Researcher: The target is a DUF503 domain-containing protein from Bacillota.

Target sequence: MFVGVCTLELYIFHAYSLKDKRQVIKSIIDRLKSRYNISVAEVGQNDVWNKSEIGISCVSNSKSQINEVFNKIVDFIDNDERVEITNMEMEIW

Starting binder sequence: SSYTFEEAMAILEEARVAAGLPESETKKIEHQFKKRVRRVAGVPDPDADMDALLARLSSDEILDIMRKTAVFFIKLPMYSQEEAEAIFDRVVN

Predicted starting complex, target first:
Amino acid sequence: MFVGVCTLELYIFHAYSLKDKRQVIKSIIDRLKSRYNISVAEVGQNDVWNKSEIGISCVSNSKSQINEVFNKIVDFIDNDERVEITNMEMEIW
Amino acid sequence: SSYTFEEAMAILEEARVAAGLPESETKKIEHQFKKRVRRVAGVPDPDADMDALLARLSSDEILDIMRKTAVFFIKLPMYSQEEAEAIFDRVVN
């Protein structure tokens, strides 16, 4: 059994309040949950208008499946013009 | 600026090839590079002229953006941070 952990740091363009940021982050989190069998939440930068830290976990019996899921998530988020992924860390336990 | 958009993309393409990343990554790399330039330059307009934005940045700033962009994509197939930095450094040196 493998557990994948991915941490993404996001910059949010055009965020002028915590409300603006939270709308964008909630939208992304909800869409990820609907598409992938993962656990996901904002885990840092909660009080900053233009930054967020997203934590993601995925369980599988295949390391390659975990990597594939994380790459799809990264691609999904990278195609969102409202945000930029400024840092990424991935581990498989 | 010491790097035009065309020159930056040529360096990033060499890094993609050196890391053995598929051609489908070229467009994604360009997209993320542009996002990073806009964030660093403080100009969120997705239609802004890239060479105009790059002219506002130092060569060290542009090289850092290129490095972070390349390393991000090289780490997706689970290369270590150190391996990704080494691949990029070989391209720019």

Modeller: All structures and binding effects here are model predictions, not experimental findings.

Researcher: The first step is K35R+F73Y. Binder K35 hydrogen-bonds to the target backbone at D78, D80 and V83, while binder F73 grazes D78. Should this pair be avoided?

Modeller: Yes, predicted binding drops, and no reliable pose emerges. Arginine may fit that backbone site less well than lysine, though neither substitution is isolated. The starting design remains the baseline.

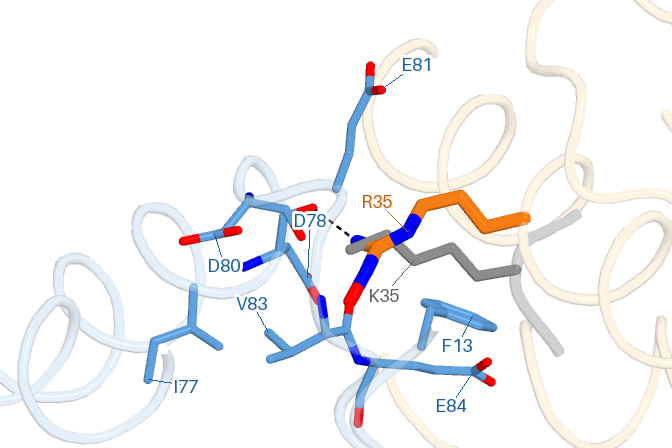
K35R near target D78, D80 and V83, with the old side chain gray, the new one orange and target residues blue. Dashes in these pictures mark polar contacts in a single prediction; only those that persist from model to model count as bonds in the text.

Researcher: Binder R38 forms a salt bridge with target E81, and binder F72 rests against target V74, I85 and M88. With R38K+F72I, would the binder hold on more firmly?

Modeller: No, less firmly in the prediction, with an uncertain pose, so neither is kept. Lysine's shorter reach or isoleucine's branched shape could be responsible.

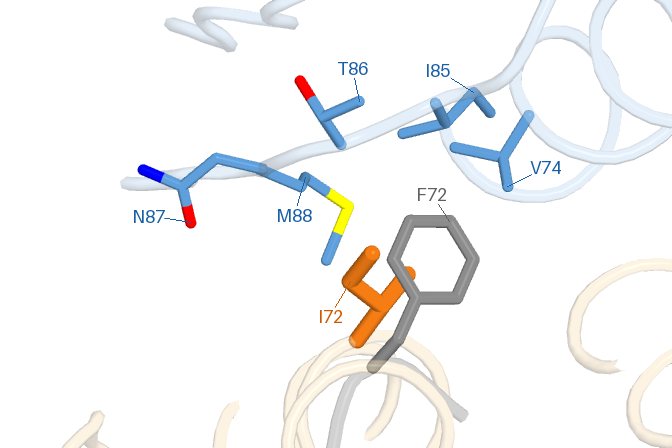
F72I beside target V74, I85 and M88.

Researcher: K35R+L76R combines the earlier lysine substitution with one at binder L76, which contacts target N71, V74 and M88 and hydrogen-bonds through its backbone to N67 and N71. Would this hurt binding?

Modeller: Yes, it's predicted to hurt, and the baseline stays. Without a dependable pose, the contacts cannot say which substitution is to blame.

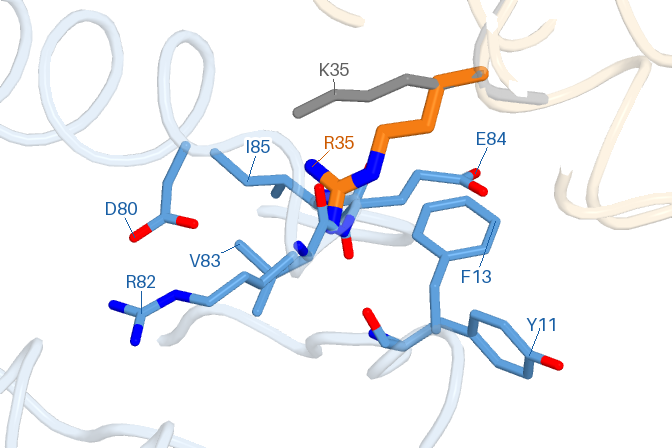
K35R, overlaid on the earlier design's pose, near target D80, V83 and E84.

Researcher: Binder K28 lies against target D75 and forms a salt bridge with it. Is K28S favourable or unfavourable?

Modeller: Strongly unfavourable in the prediction, so it is dropped. The binder cannot be placed with confidence, perhaps because serine is too short to reach D75.

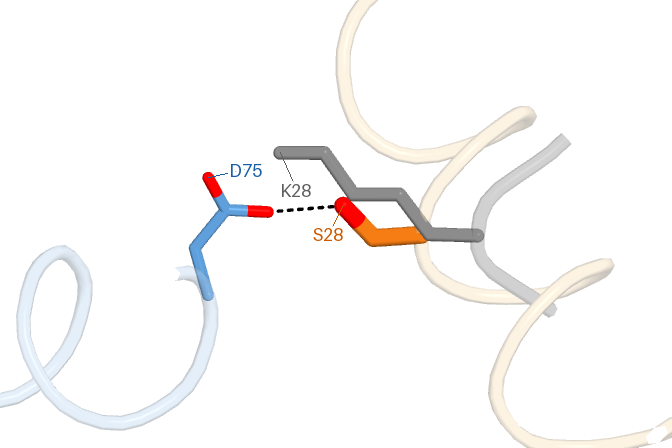
K28S beside target D75.

Researcher: Binder P77, in helix 4, only brushes target N67. Does P77A hurt binding?

Modeller: No, it greatly helps predicted binding and enters the baseline. A77 has no stable target contact, and binder K28 loses its salt bridge to target D75, so contacts don't explain the gain. Alanine may suit the helix better than proline.

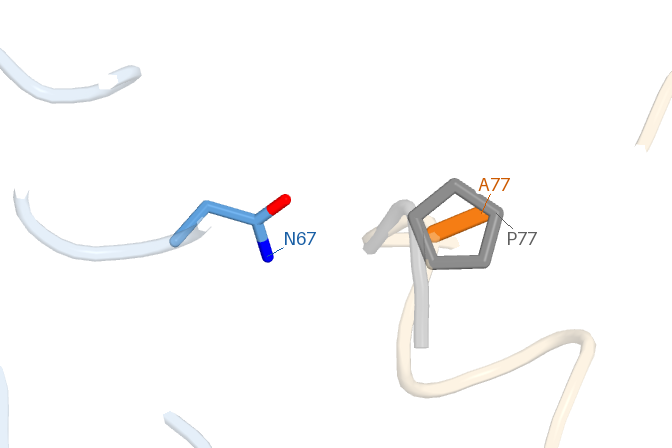
P77A beside target N67.

Researcher: Binder K75 bonds to the backbone of target M88 and pairs with E89. Binder L76 now touches target M90 as well as N71, V74 and M88. Should K75M+L76S be avoided?

Modeller: Yes, computed binding drops sharply, leaving no trustworthy pose, and the pair is discarded. It removes both a positive charge and a nonpolar side chain, and either loss could matter.

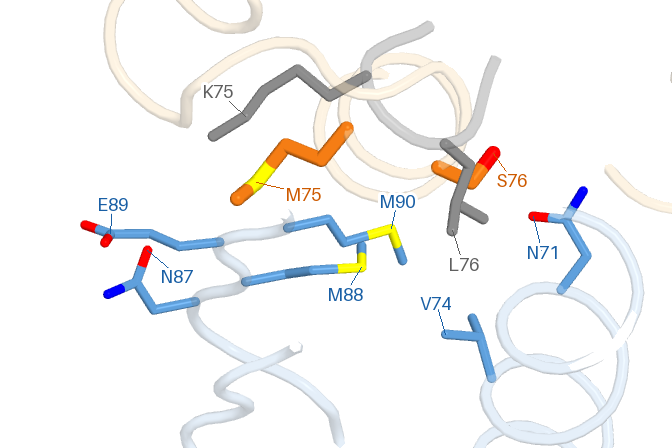
K75M+L76S near target N71, V74, M88 and E89.

Researcher: Binder E25, in helix 2, has no lasting target contact. Would E25A give a firmer hold?

Modeller: No, the modelled hold is about as firm as before, so E25 stays. Alanine makes no lasting contact either. The salt bridge from binder K28 to target D75 returns without evident benefit.

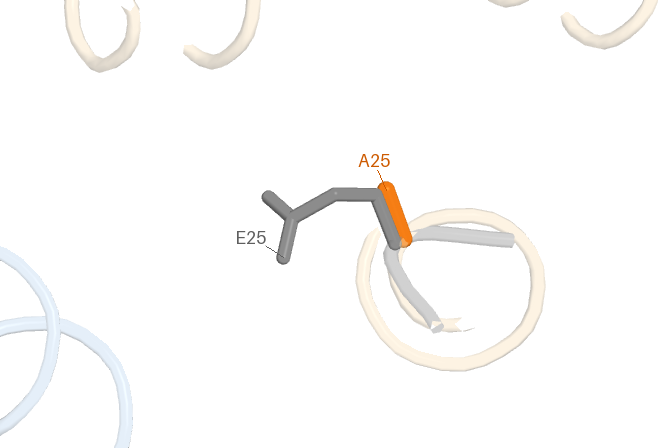
E25A, with no target residue close enough to draw.

Researcher: Binder F73 makes only glancing contact with target D78. Would F73K hurt how the binder sticks?

Modeller: No, no real effect is predicted, and it isn't kept. K73 forms salt bridges with target D75 and D78, binder K28 regains its bridge, and binder R39 touches target T86. However, binder Q32 loses its hydrogen bond to target D78, and binder L76 and M78 lose contact with target M90 and I92 respectively. Gains and losses may cancel.

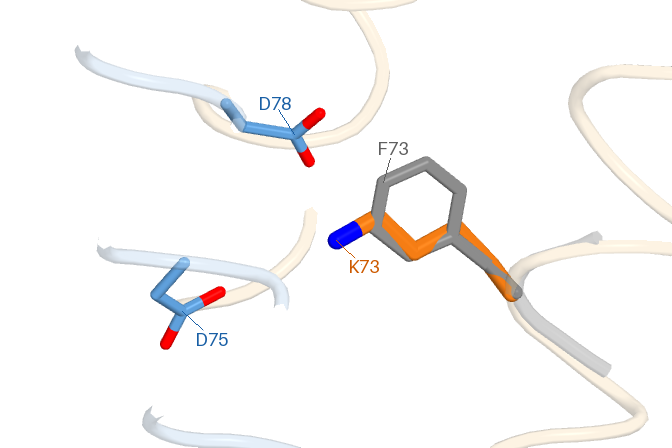
F73K beside target D75 and D78.

Researcher: Binder R39 lies against target Y11, F13 and E84, forming a salt bridge with E84. Is R39D favourable or unfavourable?

Modeller: Very unfavourable by prediction, with no convincing pose, so R39 remains. Aspartate would put a negative charge near E84 and is probably too short to cover the aromatic rings.

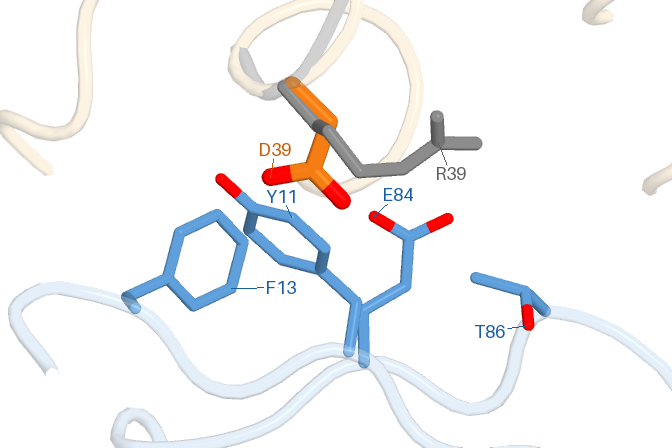
R39D, overlaid on the earlier design's pose, near target Y11, F13 and E84.

Researcher: In helix 4, binder I65 has no consistent target contact, while F72 meets target V74, I85 and M88. Does I65M+F72L hurt binding?

Modeller: No, it is predicted to help, and both join P77A in the baseline. M65 makes no consistent contact, and L72 touches only target I85. Binder Q32 trades its hydrogen bond with target D78 for one to the I85 backbone. Target D78 gains packing from binder H31 and a salt bridge from K35, while binder L76 loses target M90. Helix 2 may settle more snugly, but neither substitution can take sole credit.

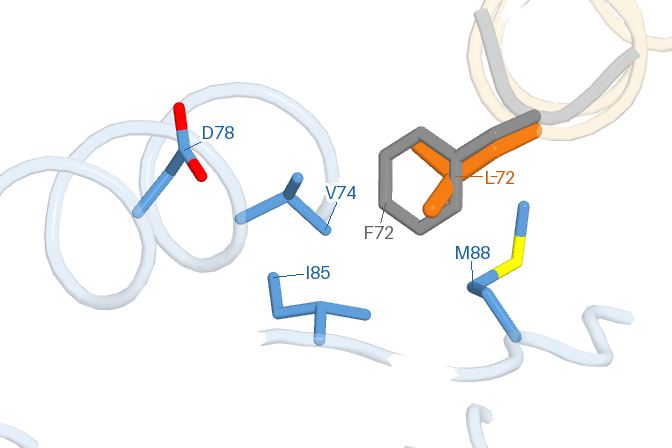
F72L near target V74, D78, I85 and M88.

Researcher: Binder R36 sits against target E84, forms a salt bridge with it and hydrogen-bonds to the I85 backbone. Should R36H be avoided?

Modeller: Yes, predicted binding drops, so R36 stays. Histidine still touches and hydrogen-bonds to E84, and binder L72 gains contact with target M88, but the salt bridge and backbone bond disappear. Arginine's charge and reach probably both count.

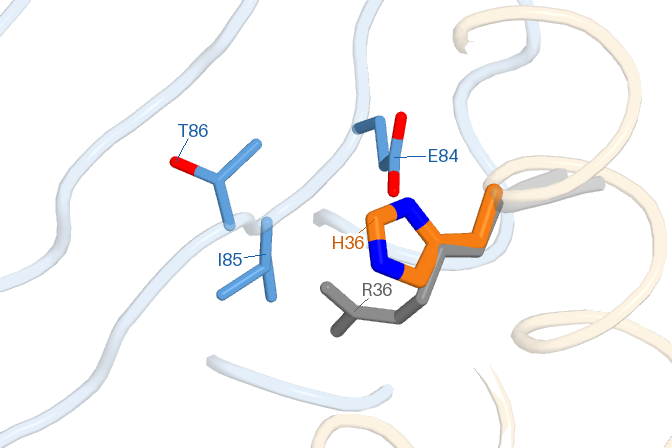
R36H beside target E84, I85 and T86.

Researcher: Binder E61, in helix 4, makes no persistent target contact. With E61Q, would the binder hold on more firmly?

Modeller: No, it is expected to hold about as firmly, and the baseline stands. Glutamine doesn't engage the target either, so this charge seems to matter little.

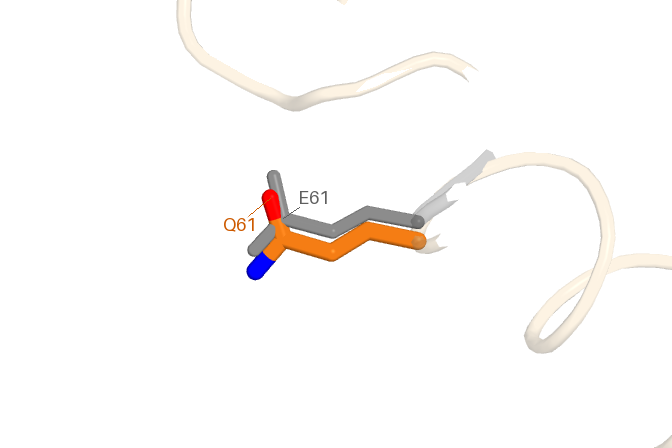
E61Q, with no target residue near enough to show.

Researcher: Binder L76 nestles against target N71, V74 and M88, with its backbone bonded to N67 and N71. Would L76F hurt how the binder sticks?

Modeller: Yes, it's predicted to hurt badly and is rejected. The ring adds target F70 to those packing partners, and binder L72 reaches target M88, but the backbone bonds to N67 and N71 vanish. Binder R36 also loses its bond to target I85, and binder M78 leaves target I92. The rigid ring may push the binder out of alignment.

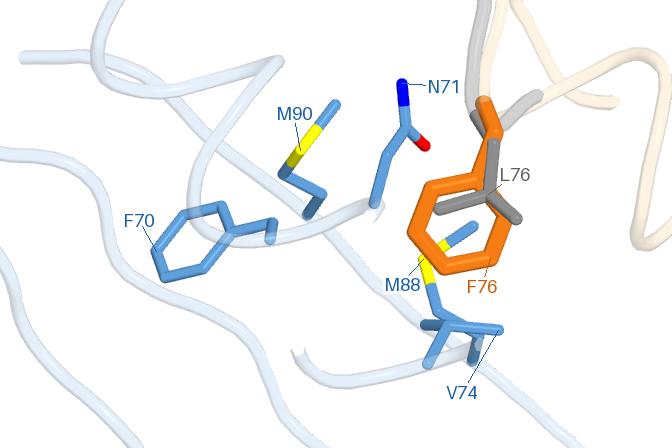
L76F among target F70, N71, V74 and M88.

Researcher: P44D+L76R changes that same leucine and binder P44, a loop residue touching target H14. Is the pair favourable or unfavourable?

Modeller: Neither; it looks neutral in the prediction and isn't adopted. D44 still touches H14. R76 keeps leucine's packing partners, hydrogen-bonds to target N71 and adds a salt bridge to D75. Its backbone bond to target N67 goes, as does binder R36's bond to target I85. Flexible arginine may partly stand in for leucine, although P44D could mask a cost.

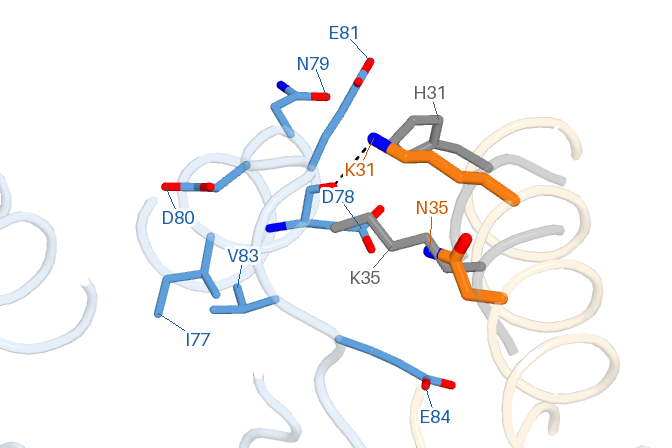
L76R near target N71, V74, D75 and M88.

Researcher: Binder H31 hydrogen-bonds to target E81 and the D78 backbone. Binder K35 bonds to the target backbone at D78, D80 and V83 and pairs with D78's charge. Does H31K+K35N hurt binding?

Modeller: Yes, it severely hurts predicted binding, and no credible pose remains, so both are dropped. Asparagine probably cannot replace lysine's reach and charge, but losing the histidine may also contribute.

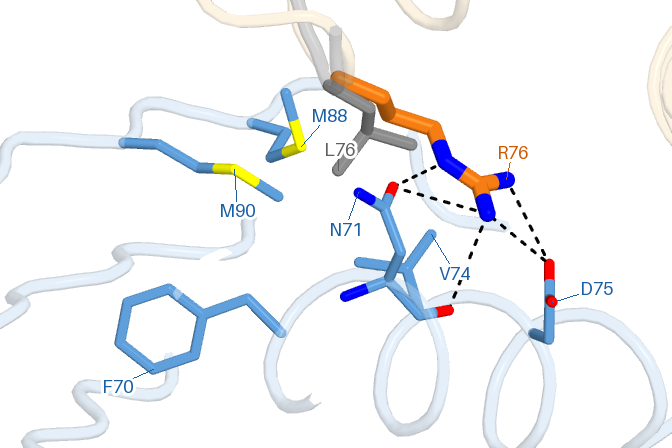
H31K+K35N near target D78, D80, E81 and V83.

Researcher: Binder K28 rests against target D75, and binder L72 against target I85. Should K28Y+L72I be avoided?

Modeller: Yes, modelled binding drops steeply, and the baseline is unchanged. Y28 still touches D75, while I72 shifts from target I85 to N87 and M88. Either the lost charge or the altered packing could be the cause.

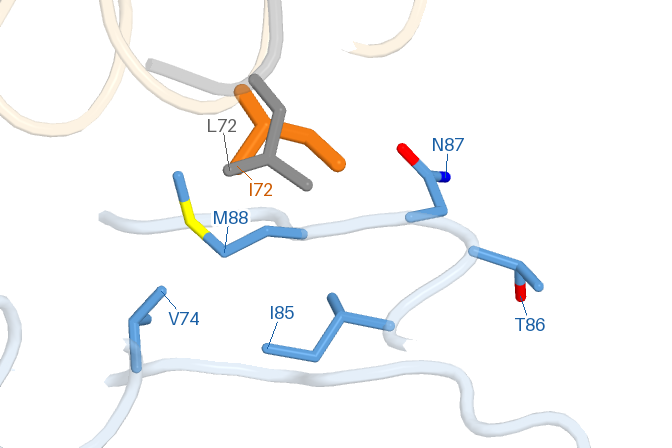
L72I near target I85, N87 and M88.

Researcher: Which design is best overall?

Modeller: The one carrying I65M+F72L+P77A. It has a confidently modelled interface and is predicted to bind far better than the start.

Final binder sequence: SSYTFEEAMAILEEARVAAGLPESETKKIEHQFKKRVRRVAGVPDPDADMDALLARLSSDEILDMMRKTAVLFIKLAMYSQEEAEAIFDRVVN

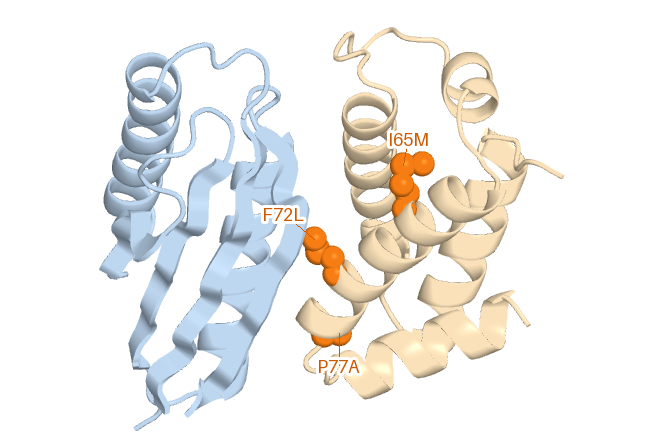
The final complex, with the target pale blue, the binder pale orange and the side chains changed by I65M+F72L+P77A as orange spheres.

Researcher: What does this target want from a binder?

Modeller: The predictions favour long, positive side chains on binder helix 2, facing the target's acidic residues and exposed backbone. Binder K35 meets target D78 and the nearby backbone, binder R38 meets target E81, and binder R36 and R39 share target E84, with R39 also covering target Y11 and F13. Binder H31 and Q32 add hydrogen bonds, and K28 lies against target D75.

On helix 4, they favour alanine over proline at 77, and leucine at 72 together with methionine at 65. Binder L76 and the loop residue M78 cover the target's nonpolar V74, M88, M90 and I92, while binder K75 pairs with target E89.

They argue against serine at binder position 28, histidine at 36, aspartate at 39 and phenylalanine at 76. Replacing K35 or K75, or placing isoleucine at 72, also fares poorly, though only paired substitutions support that. Extra salt bridges bring no predicted gain here when existing contacts are lost in exchange.